# A helical minibinder against the Leu89 face of ribonuclease VapC

A leucine projected from a helix of the target, ribonuclease VapC from a Chloroflexaceae bacterium, with a glutamate and two arginines close by. Around it lay a nonpolar patch that gave way to an acidic strand and loops. All structures and outcomes here were computer predictions, and none was tested by experiment.

Target sequence: MRELIYWDSCVFISYLEGTPGRIVVLEDIVHHIRNNPNRLLVTSAVSKVEVAFVSYERSQQQLHPDIEAQIDQMWADDEVVEIADFHELIARRARDLIRKALTDGFRMKPYDATHLATAQALGVKEFHTYDDKLDKFDTLIGIPIIRPYTEYPRLPL

Starting binder, 93 residues: NSDDLPQYLKLAVEVKYWAKKYVGAKRGGDKTAAAKYKKELEKYTDQALLLFMRSSIRGKRGARKGKPPTAQDNQVQADLVPLVNLGFDALAQ

Predicted complex (target, then binder):
């Protein structure tokens, strides 16, 4: 059975931006997946909406076609990442999660619910995020919600 | 030829059966039976959704990489949508 690892949009943004303290682990994960056909990154199509630009473009208030091409190349890397459609069946599951979270006293944001519902419906092994406010939903979806990590780091520098 | 067809056929039987059992027990006021049937319906509805989601990404790695879905693959995908919705609709009763 192929292992699916879910990344939400903040992980992809951290990868694109080369965020210090995150990028080495993220590059190791991508490297391992490229060399291991039994593992794949997955995300929701809503990540394509959320990964709209990088912090460099925001700071310059100027869009760069080279950065847009880099984003497109990341999504096109189908040996590493697969994008699940935001189907109406996922929308029904996401609304159910929002309603269940409310009975537990939490307000789950719609984009978070979409990510969590997609991960749950795909049966992913782990949900990777840098947003620790999602951690409390691990019991609700039955999937570990954790920071990206690698079992297989590349050789040390 | 789709590897998903046998699993779809099994799930179609199970979801339809447990949907009928659950709705009947719910409307008949048998809370103990309804609770048992709800667990079975949720289980098979979740399995149908899993099959739908996994089949949409099946061609990315392994033996089917780069190959288009067959007509049977497309038909199973299309048939899973109303099956999962049948389960969801029954659970919403």
């Amino acid at each position: 059975m192929r292992e699916l690892i879910y990344w939400d949009s903040c992980v992809f943004i951290s990868y694109l931006e080369g965020t210090p303290g995150r990028i080495v682990v993220l590059e190791d994960i991508v490297h391992h997946i490229r060399n291991n056909p039994n593992r794949l990154l997955v995300t929701s199509a809503v990540s394509k909406v959320e990964v709209a630009f990088v912090s460099y473009e925001r700071s310059q208030q100027q869009l760069h076609p080279d950065i847009e091409a880099q984003i497109d190349q990341m999504w096109a890397d189908d040996e590493v990442v697969e994008i699940a459609d935001f189907h109406e069946l996922i929308a029904r599951r996401a609304r159910d999660l929002i309603r269940k979270a409310l009975t537990d006293g939490f307000r789950m944001k719609p984009y978070d619910a979409t990510h969590l519902a997609t991960a749950q419906a795909l049966g992913v092994k782990e949900f990777h995020t840098y947003d620790d406010k999602l951690d409390k939903f691990d019991t609700l979806i039955g999937i570990p919600i954790i920071r990206p990590y690698t079992e297989y780091p590349r050789l040390p520098l | 030829n789709s590897d998903d067809l046998p699993q779809y056929l099994k799930l179609a039987v199970e979801v339809k059966y447990w949907a009928k059992k659950y709705v009947g027990a719910k409307r008949g006021g048998d809370k103990t039976a309804a609770a048992k049937y709800k667990k079975e319906l949720e289980k098979y509805t979740d399995q149908a959704l899993l099959l739908f989601m996994r089949s949409s990404i099946r061609g990315k790695r392994g033996a089917r990489k780069g190959k288009p879905p067959t007509a049977q693959d497309n038909q199973v995908q299309a048939d899973l949508v109303p099956l999962v919705n049948l389960g969801f609709d029954a659970l919403a009763q």

The binder's second helix ran across the target's Leu89, Ile90, Ala121 and Leu122 and on toward Glu82. Its third helix met the target's His87, Glu88, Leu89 and Arg92. Every change was made in the binder, and each mutant was compared with the parent sequence, meaning the best design up to that point.

## Helix 2 and the target's helical face

The first mutant had asparagine in place of Leu50, a helix 2 residue that had rested against the target's Leu122. The sequence containing this change was predicted to bind the target more tightly, and it became the parent. Asn50 hydrogen-bonded to the backbone of the target's Ala121 and Leu122. Carbonyls at the end of a helix often lack partners, which probably made an amide more useful here than a hydrocarbon. The binder's Ile57 also shifted from the target's Arg2 and Leu4 onto Leu122, and its Lys60 gained bonds to the target's Asp85 and Ile83 backbone.

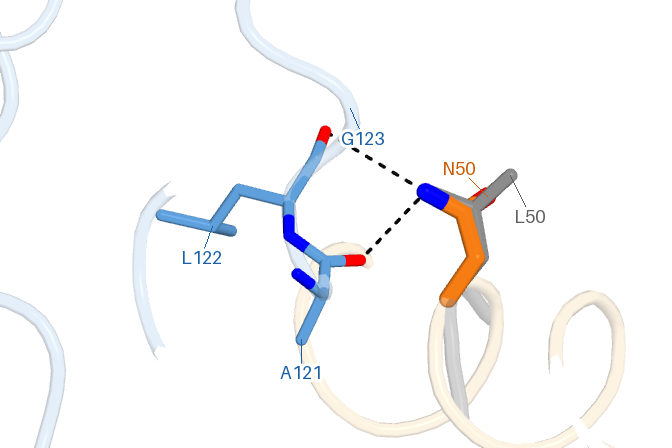
Asparagine in place of Leu50 beside Ala121, Leu122 and Gly123, with the old side chain gray, the new one orange and target residues blue. These views use one predicted model apiece and draw its polar contacts as dashes; the text goes by what most predictions agree on, which may be fewer bonds.

The next mutant combined tyrosine in place of Arg54 with isoleucine in place of Val81. The arginine had touched the target's Leu4 and bonded to the Leu122 backbone, while the valine, on helix 3, had met the target's His87 and Leu89. The model suggested that the pair left affinity far lower than before, and it found no reliable placement for the binder. A rigid ring or an extra methyl group could have crowded the interface, but the two effects could not be separated.

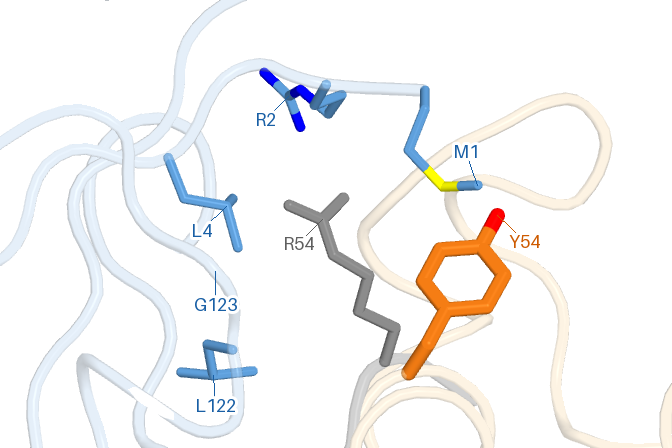
Tyrosine in place of Arg54, overlaid on the parent's pose, near target Met1, Arg2, Leu4, Leu122 and Gly123.

Lysine in place of Asp46 altered a helix 2 residue that had formed a salt bridge with the target's Arg93. This mutant was judged likely to bind much less avidly than the parent, and its docking was uncertain. Reversing the charge presumably turned an attraction into a repulsion.

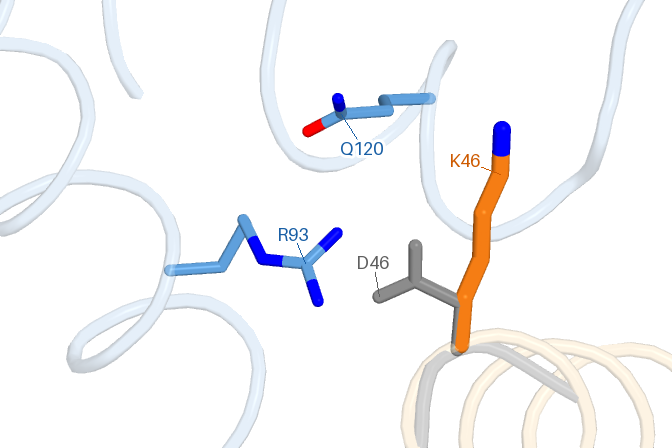
Lysine in place of Asp46, overlaid on the parent's pose, with target Arg93 and Gln120.

Three changes then came together: phenylalanine in place of Leu49, lysine in place of Arg54 and glutamine in place of Phe88. Leu49 had nestled against the target's Leu89 and Ala121, Arg54 against Leu4 and the Leu122 backbone, and Phe88 against Leu89 and Arg92. Relative to the parent, the set greatly weakened the predicted association, leaving no dependable pose. Two of the changes disturbed the nonpolar cover over the target's Leu89, a plausible cause, though none was isolated.

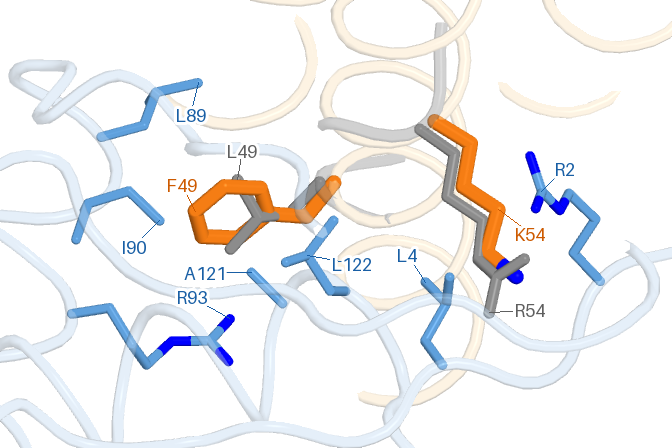
Phenylalanine in place of Leu49 and lysine in place of Arg54, among target Leu4, Leu89, Ile90, Ala121 and Leu122.

Glutamate in place of Arg58 was paired with arginine in place of Val84. Arg58 had made no lasting contact with the target, whereas Val84, on helix 3, had leaned on its Leu89. The mutant was thought to be far less able to bind, and the model could not settle on a complex. A long, charged side chain against the target's leucine seemed the likelier problem, although the charge reversal at 58 may have contributed.

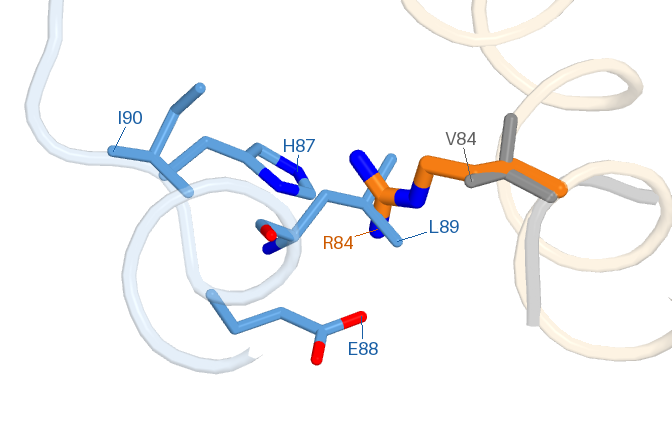
Arginine in place of Val84, overlaid on the parent's pose, beside target His87, Glu88, Leu89 and Ile90.

Alanine in place of Leu49 shortened the side chain lying between the target's Leu89 and Ala121. Predicted recognition of the target was much poorer than in the parent, with no trustworthy binding geometry. Since this change stood alone, it showed that position 49 mattered, probably because leucine filled a nonpolar space that a methyl group could not.

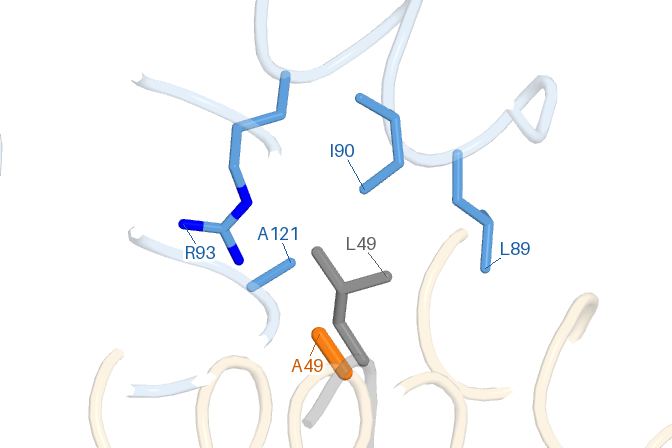
Alanine in place of Leu49, with target Leu89, Ile90, Arg93 and Ala121.

## Helix 2, from the acidic strand to the nonpolar patch

Another mutant carried arginine in place of Ile57 and histidine in place of Arg61. Ile57 had lain against the target's Glu82 and Leu122. Arg61, despite sitting near the target's like-charged Arg2, had touched Leu40, bonded to the Asp78 backbone and formed a salt bridge with Glu82. The sequence containing both changes was predicted to bind far more loosely and could not be placed with confidence. Histidine probably lacked the reach and charge of Arg61, and arginine may have been a poor substitute for compact nonpolar packing at 57.

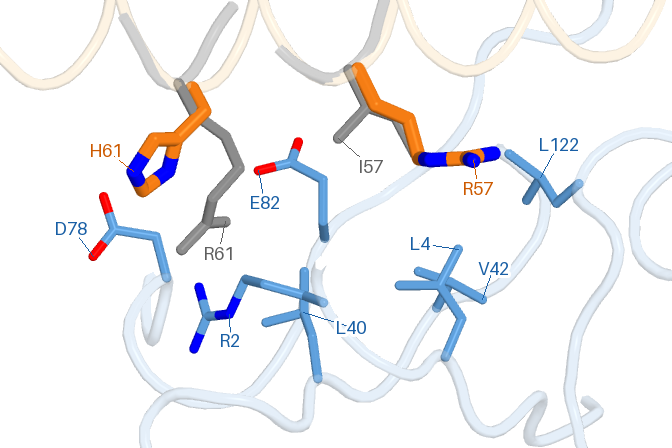
Histidine in place of Arg61 and arginine in place of Ile57, overlaid on the parent's pose, near target Arg2, Leu40, Asp78, Glu82 and Leu122.

Tyrosine in place of Met53 came with isoleucine in place of Arg58. The methionine had reached the target's Ile90 and Leu122, while the arginine had no regular partner there. The model suggested much lower affinity than before and gave no convincing pose. Flexible methionine may have fitted between the target's side chains where a stiff, hydroxyl-bearing ring could not, but the second change clouded that reading.

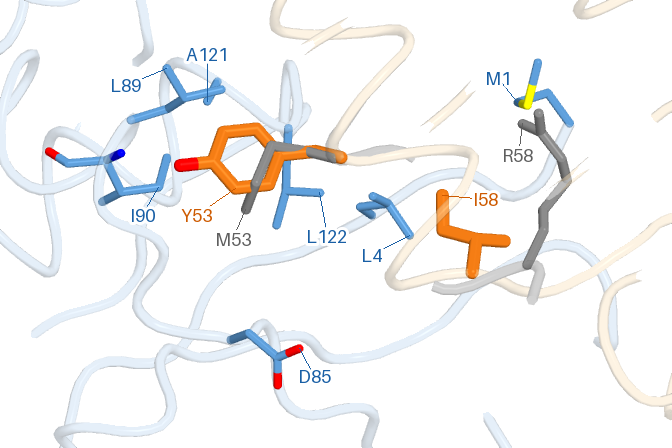
Tyrosine in place of Met53 and isoleucine in place of Arg58, overlaid on the parent's pose, with target Met1, Leu89, Ile90, Ala121 and Leu122.

Leucine in place of Asn50 was combined with asparagine in place of Arg54. Both old residues had hydrogen-bonded to the target's backbone at Leu122, with Asn50 also reaching Ala121 and Arg54 touching Leu4. The mutant was expected to bind far less avidly than the parent, and its position on the target was unresolved. Leucine could not supply the amide's bonds, but the starting design had docked with Leu50, so the change at 54, or the combination, probably mattered too.

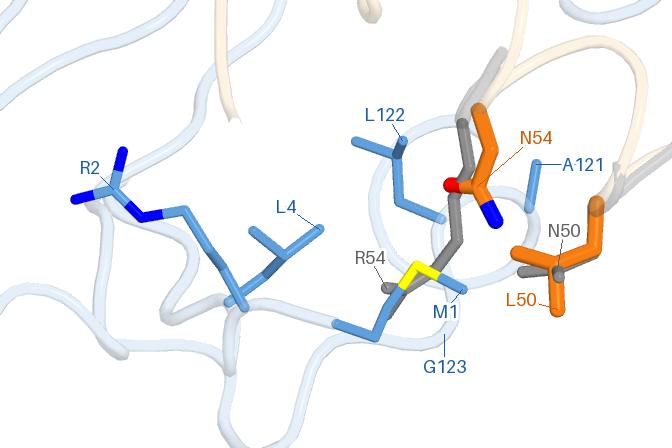
Asparagine in place of Arg54 and leucine in place of Asn50, overlaid on the parent's pose, beside target Leu4, Ala121, Leu122 and Gly123.

Isoleucine in place of Leu49 accompanied glutamate in place of Arg64. Leu49 had contacted the target's Leu89 and Ala121, and Arg64 had formed salt bridges with its Asp78 and Glu82. Relative to the parent, the pair sharply weakened the modelled association, and no firm pose emerged. Glutamate would have faced acidic residues, while isoleucine, branching closer to the backbone, may have fitted the leucine's space badly. Either might have been enough.

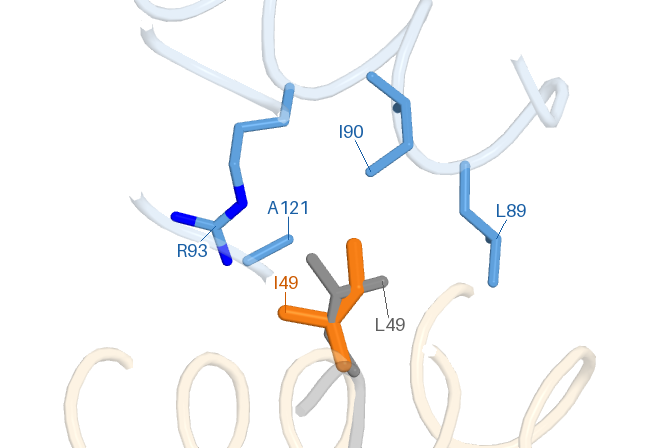
Isoleucine in place of Leu49, with target Leu89, Ile90, Arg93 and Ala121.

The following mutant had glutamine in place of Leu49, methionine in place of Ile57 and tyrosine in place of Arg58. Leu49 had packed against the target's Leu89 and Ala121, Ile57 had met Glu82 and Leu122, and Arg58 had stayed clear. These changes were thought to leave the binder much less able to bind, again without a credible docked structure. A polar amide in the nonpolar patch was one likely cause, consistent with the other mutants at 49, though it was not tested alone.

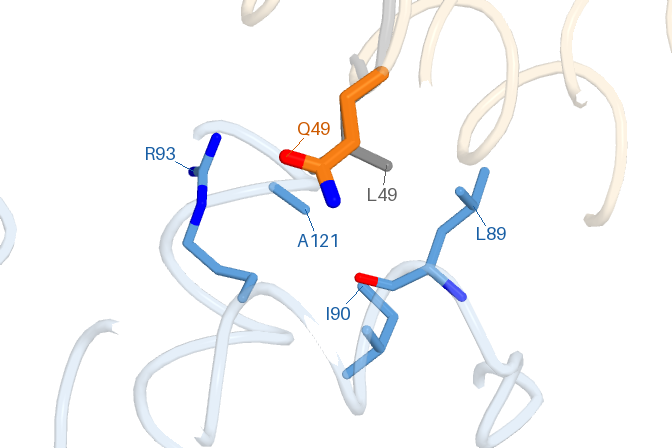
Glutamine in place of Leu49, overlaid on the parent's pose, near target Leu89, Ile90, Arg93 and Ala121.

Alanine in place of Gly24, valine in place of Arg54 and alanine in place of Ser56 were introduced together. Gly24, on helix 1, had made no steady target contact, Arg54 had met the target's Leu4 and Leu122 backbone, and Ser56 had only grazed its Asp85. Predicted recognition was improved over the parent, and all three changes were carried forward. Val54 packed against the target's Met1, neither alanine engaged the target, and the binder's Asn85 lost a hydrogen bond to the target's Glu88.

Arg54 had therefore been dispensable, at least in this setting. A small nonpolar residue may have suited the spot better than the tyrosine, lysine or asparagine tried earlier, and the alanines may have steadied their helices. No single change could take the credit.

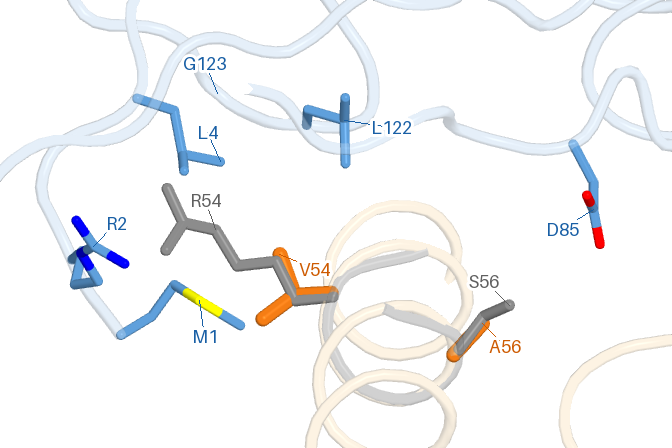
Valine in place of Arg54 and alanine in place of Ser56, with target Met1, Leu4, Asp85 and Leu122.

## Helix 3 and the neighbouring helix 2 contacts

Arginine in place of Lys67, a loop residue with no stable target contact, was joined by histidine in place of Asn85, which had hydrogen-bonded to the target's Arg92. The sequence containing these changes was predicted to bind more tightly and became the new parent. His85 bonded to both Glu88 and Arg92 of the target and packed on Leu89, while Arg67 remained uninvolved. Histidine was the likelier contributor, since its ring can donate and accept hydrogen bonds while offering a flat face to a leucine.

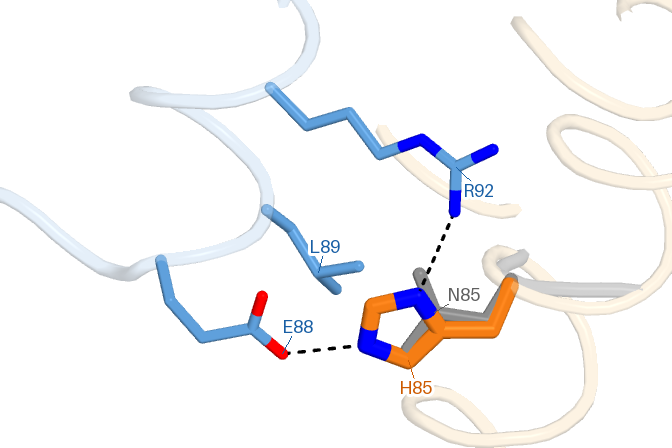
Histidine in place of Asn85, beside target Glu88, Leu89 and Arg92.

Valine in place of Ile57 trimmed one carbon from the side chain that had rested on the target's Glu82 and Leu122. The model suggested that this left affinity far lower than before. Val57 only brushed those residues. The binder's Met53 picked up the target's Ala121, but Asn50 lost its bond to the Leu122 backbone and His85 its bond to Arg92. Isoleucine's extra reach apparently helped seat the whole binder.

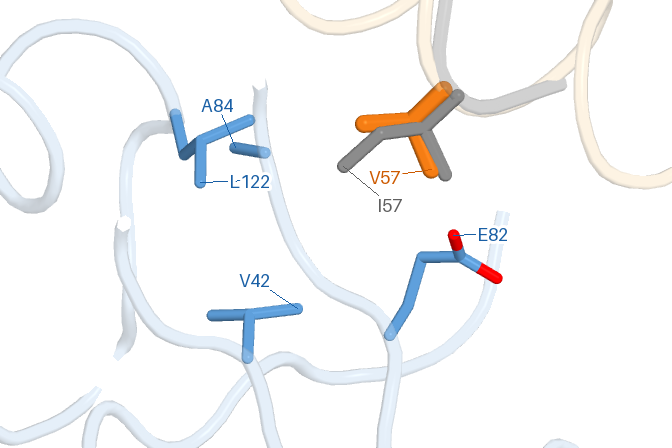
Valine in place of Ile57, with target Val42, Glu82, Ala84 and Leu122.

Tryptophan in place of Val81 enlarged a helix 3 residue that had touched the target's His87 and Leu89. The mutant was judged likely to bind much less avidly than the parent. Trp81 lay on the target's Glu88 and Leu89, and the binder's Met53 gained a contact with His87. However, Asn50 let go of the target's Leu122 backbone and Val54 left Met1, suggesting that the bulky ring nudged the binder out of position.

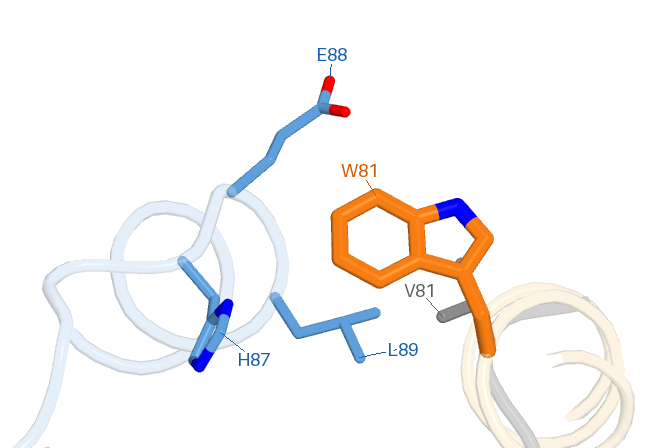
Tryptophan in place of Val81, against target His87, Glu88 and Leu89.

Alanine in place of Pro6 and glycine in place of Ala33 were combined with asparagine in place of His85. The first two sites had no steady target contacts, whereas His85 had engaged the target's Glu88, Leu89 and Arg92. Relative to the parent, the set greatly weakened the computed association. Asn85 kept only the bond to Arg92, and Asn50 lost its hold on the target's Leu122 backbone. This supported a role for histidine, although glycine may also have loosened helix 2.

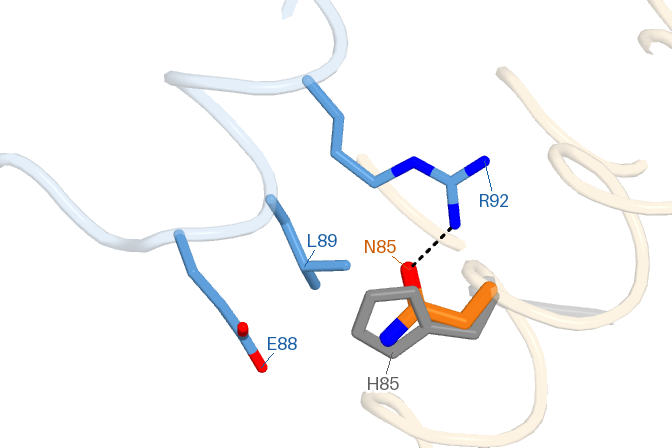
Asparagine in place of His85, with target Glu88, Leu89 and Arg92.

Lysine in place of Arg64 was paired with tyrosine in place of His85. Arg64 had bridged to the target's Asp78 and Glu82, and His85 had bonded to Glu88 and Arg92 while touching Leu89. The mutant was thought to be far less able to bind. Lys64 preserved the salt bridges. Tyr85 kept the contacts with Glu88 and Leu89 but not Arg92, and Asn50 again lost its bond to the target's Leu122. The contacts pointed toward the longer tyrosine as the poorer fit, without clearing the lysine.

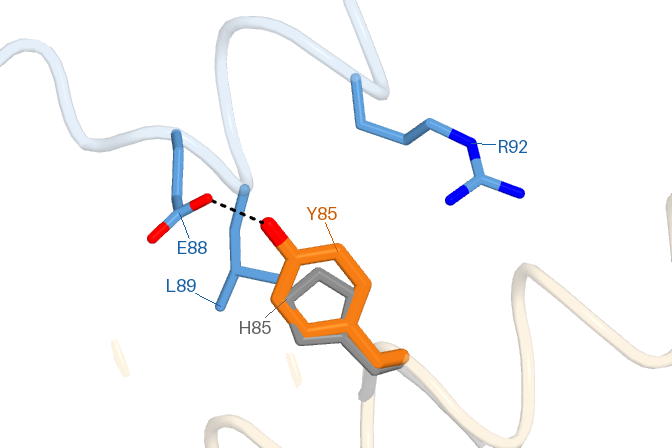
Tyrosine in place of His85, beside target Glu88, Leu89 and Arg92.

## The whole interface

The best design carried Ala24, Asn50, Val54, Ala56, Arg67 and His85. It was predicted to bind far better than the starting binder, with a confidently modelled interface.

Final sequence: NSDDLPQYLKLAVEVKYWAKKYVAAKRGGDKTAAAKYKKELEKYTDQALNLFMVSAIRGKRGARKGRPPTAQDNQVQADLVPLVHLGFDALAQ

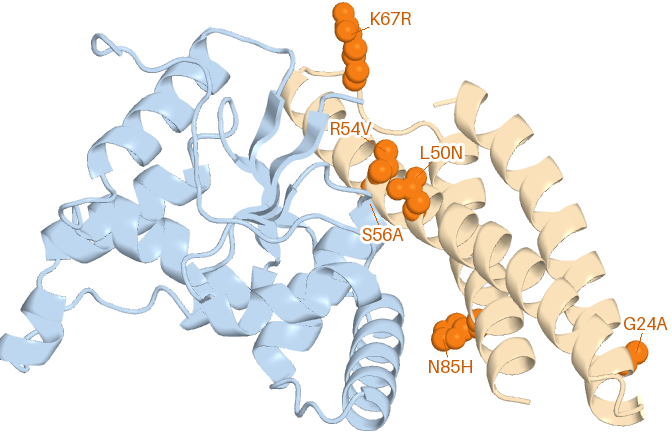
The final complex, with the target pale blue, the binder pale orange and side chains that differ from the start as orange spheres.

The predictions favored a close-fitting nonpolar cover over the target's Leu89, Ile90, Ala121 and Leu122, supplied by the binder's Leu49, Phe52, Met53, Ile57, Val81, Val84 and Phe88. Single changes gave the clearest evidence: positions 49 and 57 needed the reach of leucine and isoleucine, and position 81 preferred valine to tryptophan. At the margins, the predictions favored an amide at 50 for the target's Ala121 and Leu122 backbone and, less certainly, histidine at 85 for its Glu88 and Arg92 and valine at 54 beside its Met1.

The favored charges complemented the target's. The binder's Asp46 and Asp89 faced the target's Arg93 and Arg92, while its Lys60, Arg61 and Arg64 faced the acidic stretch of Asp78, Glu82 and Asp85. The predictions argued against reversing these charges, shrinking the central nonpolar side chains, or putting bulky or polar groups in their place.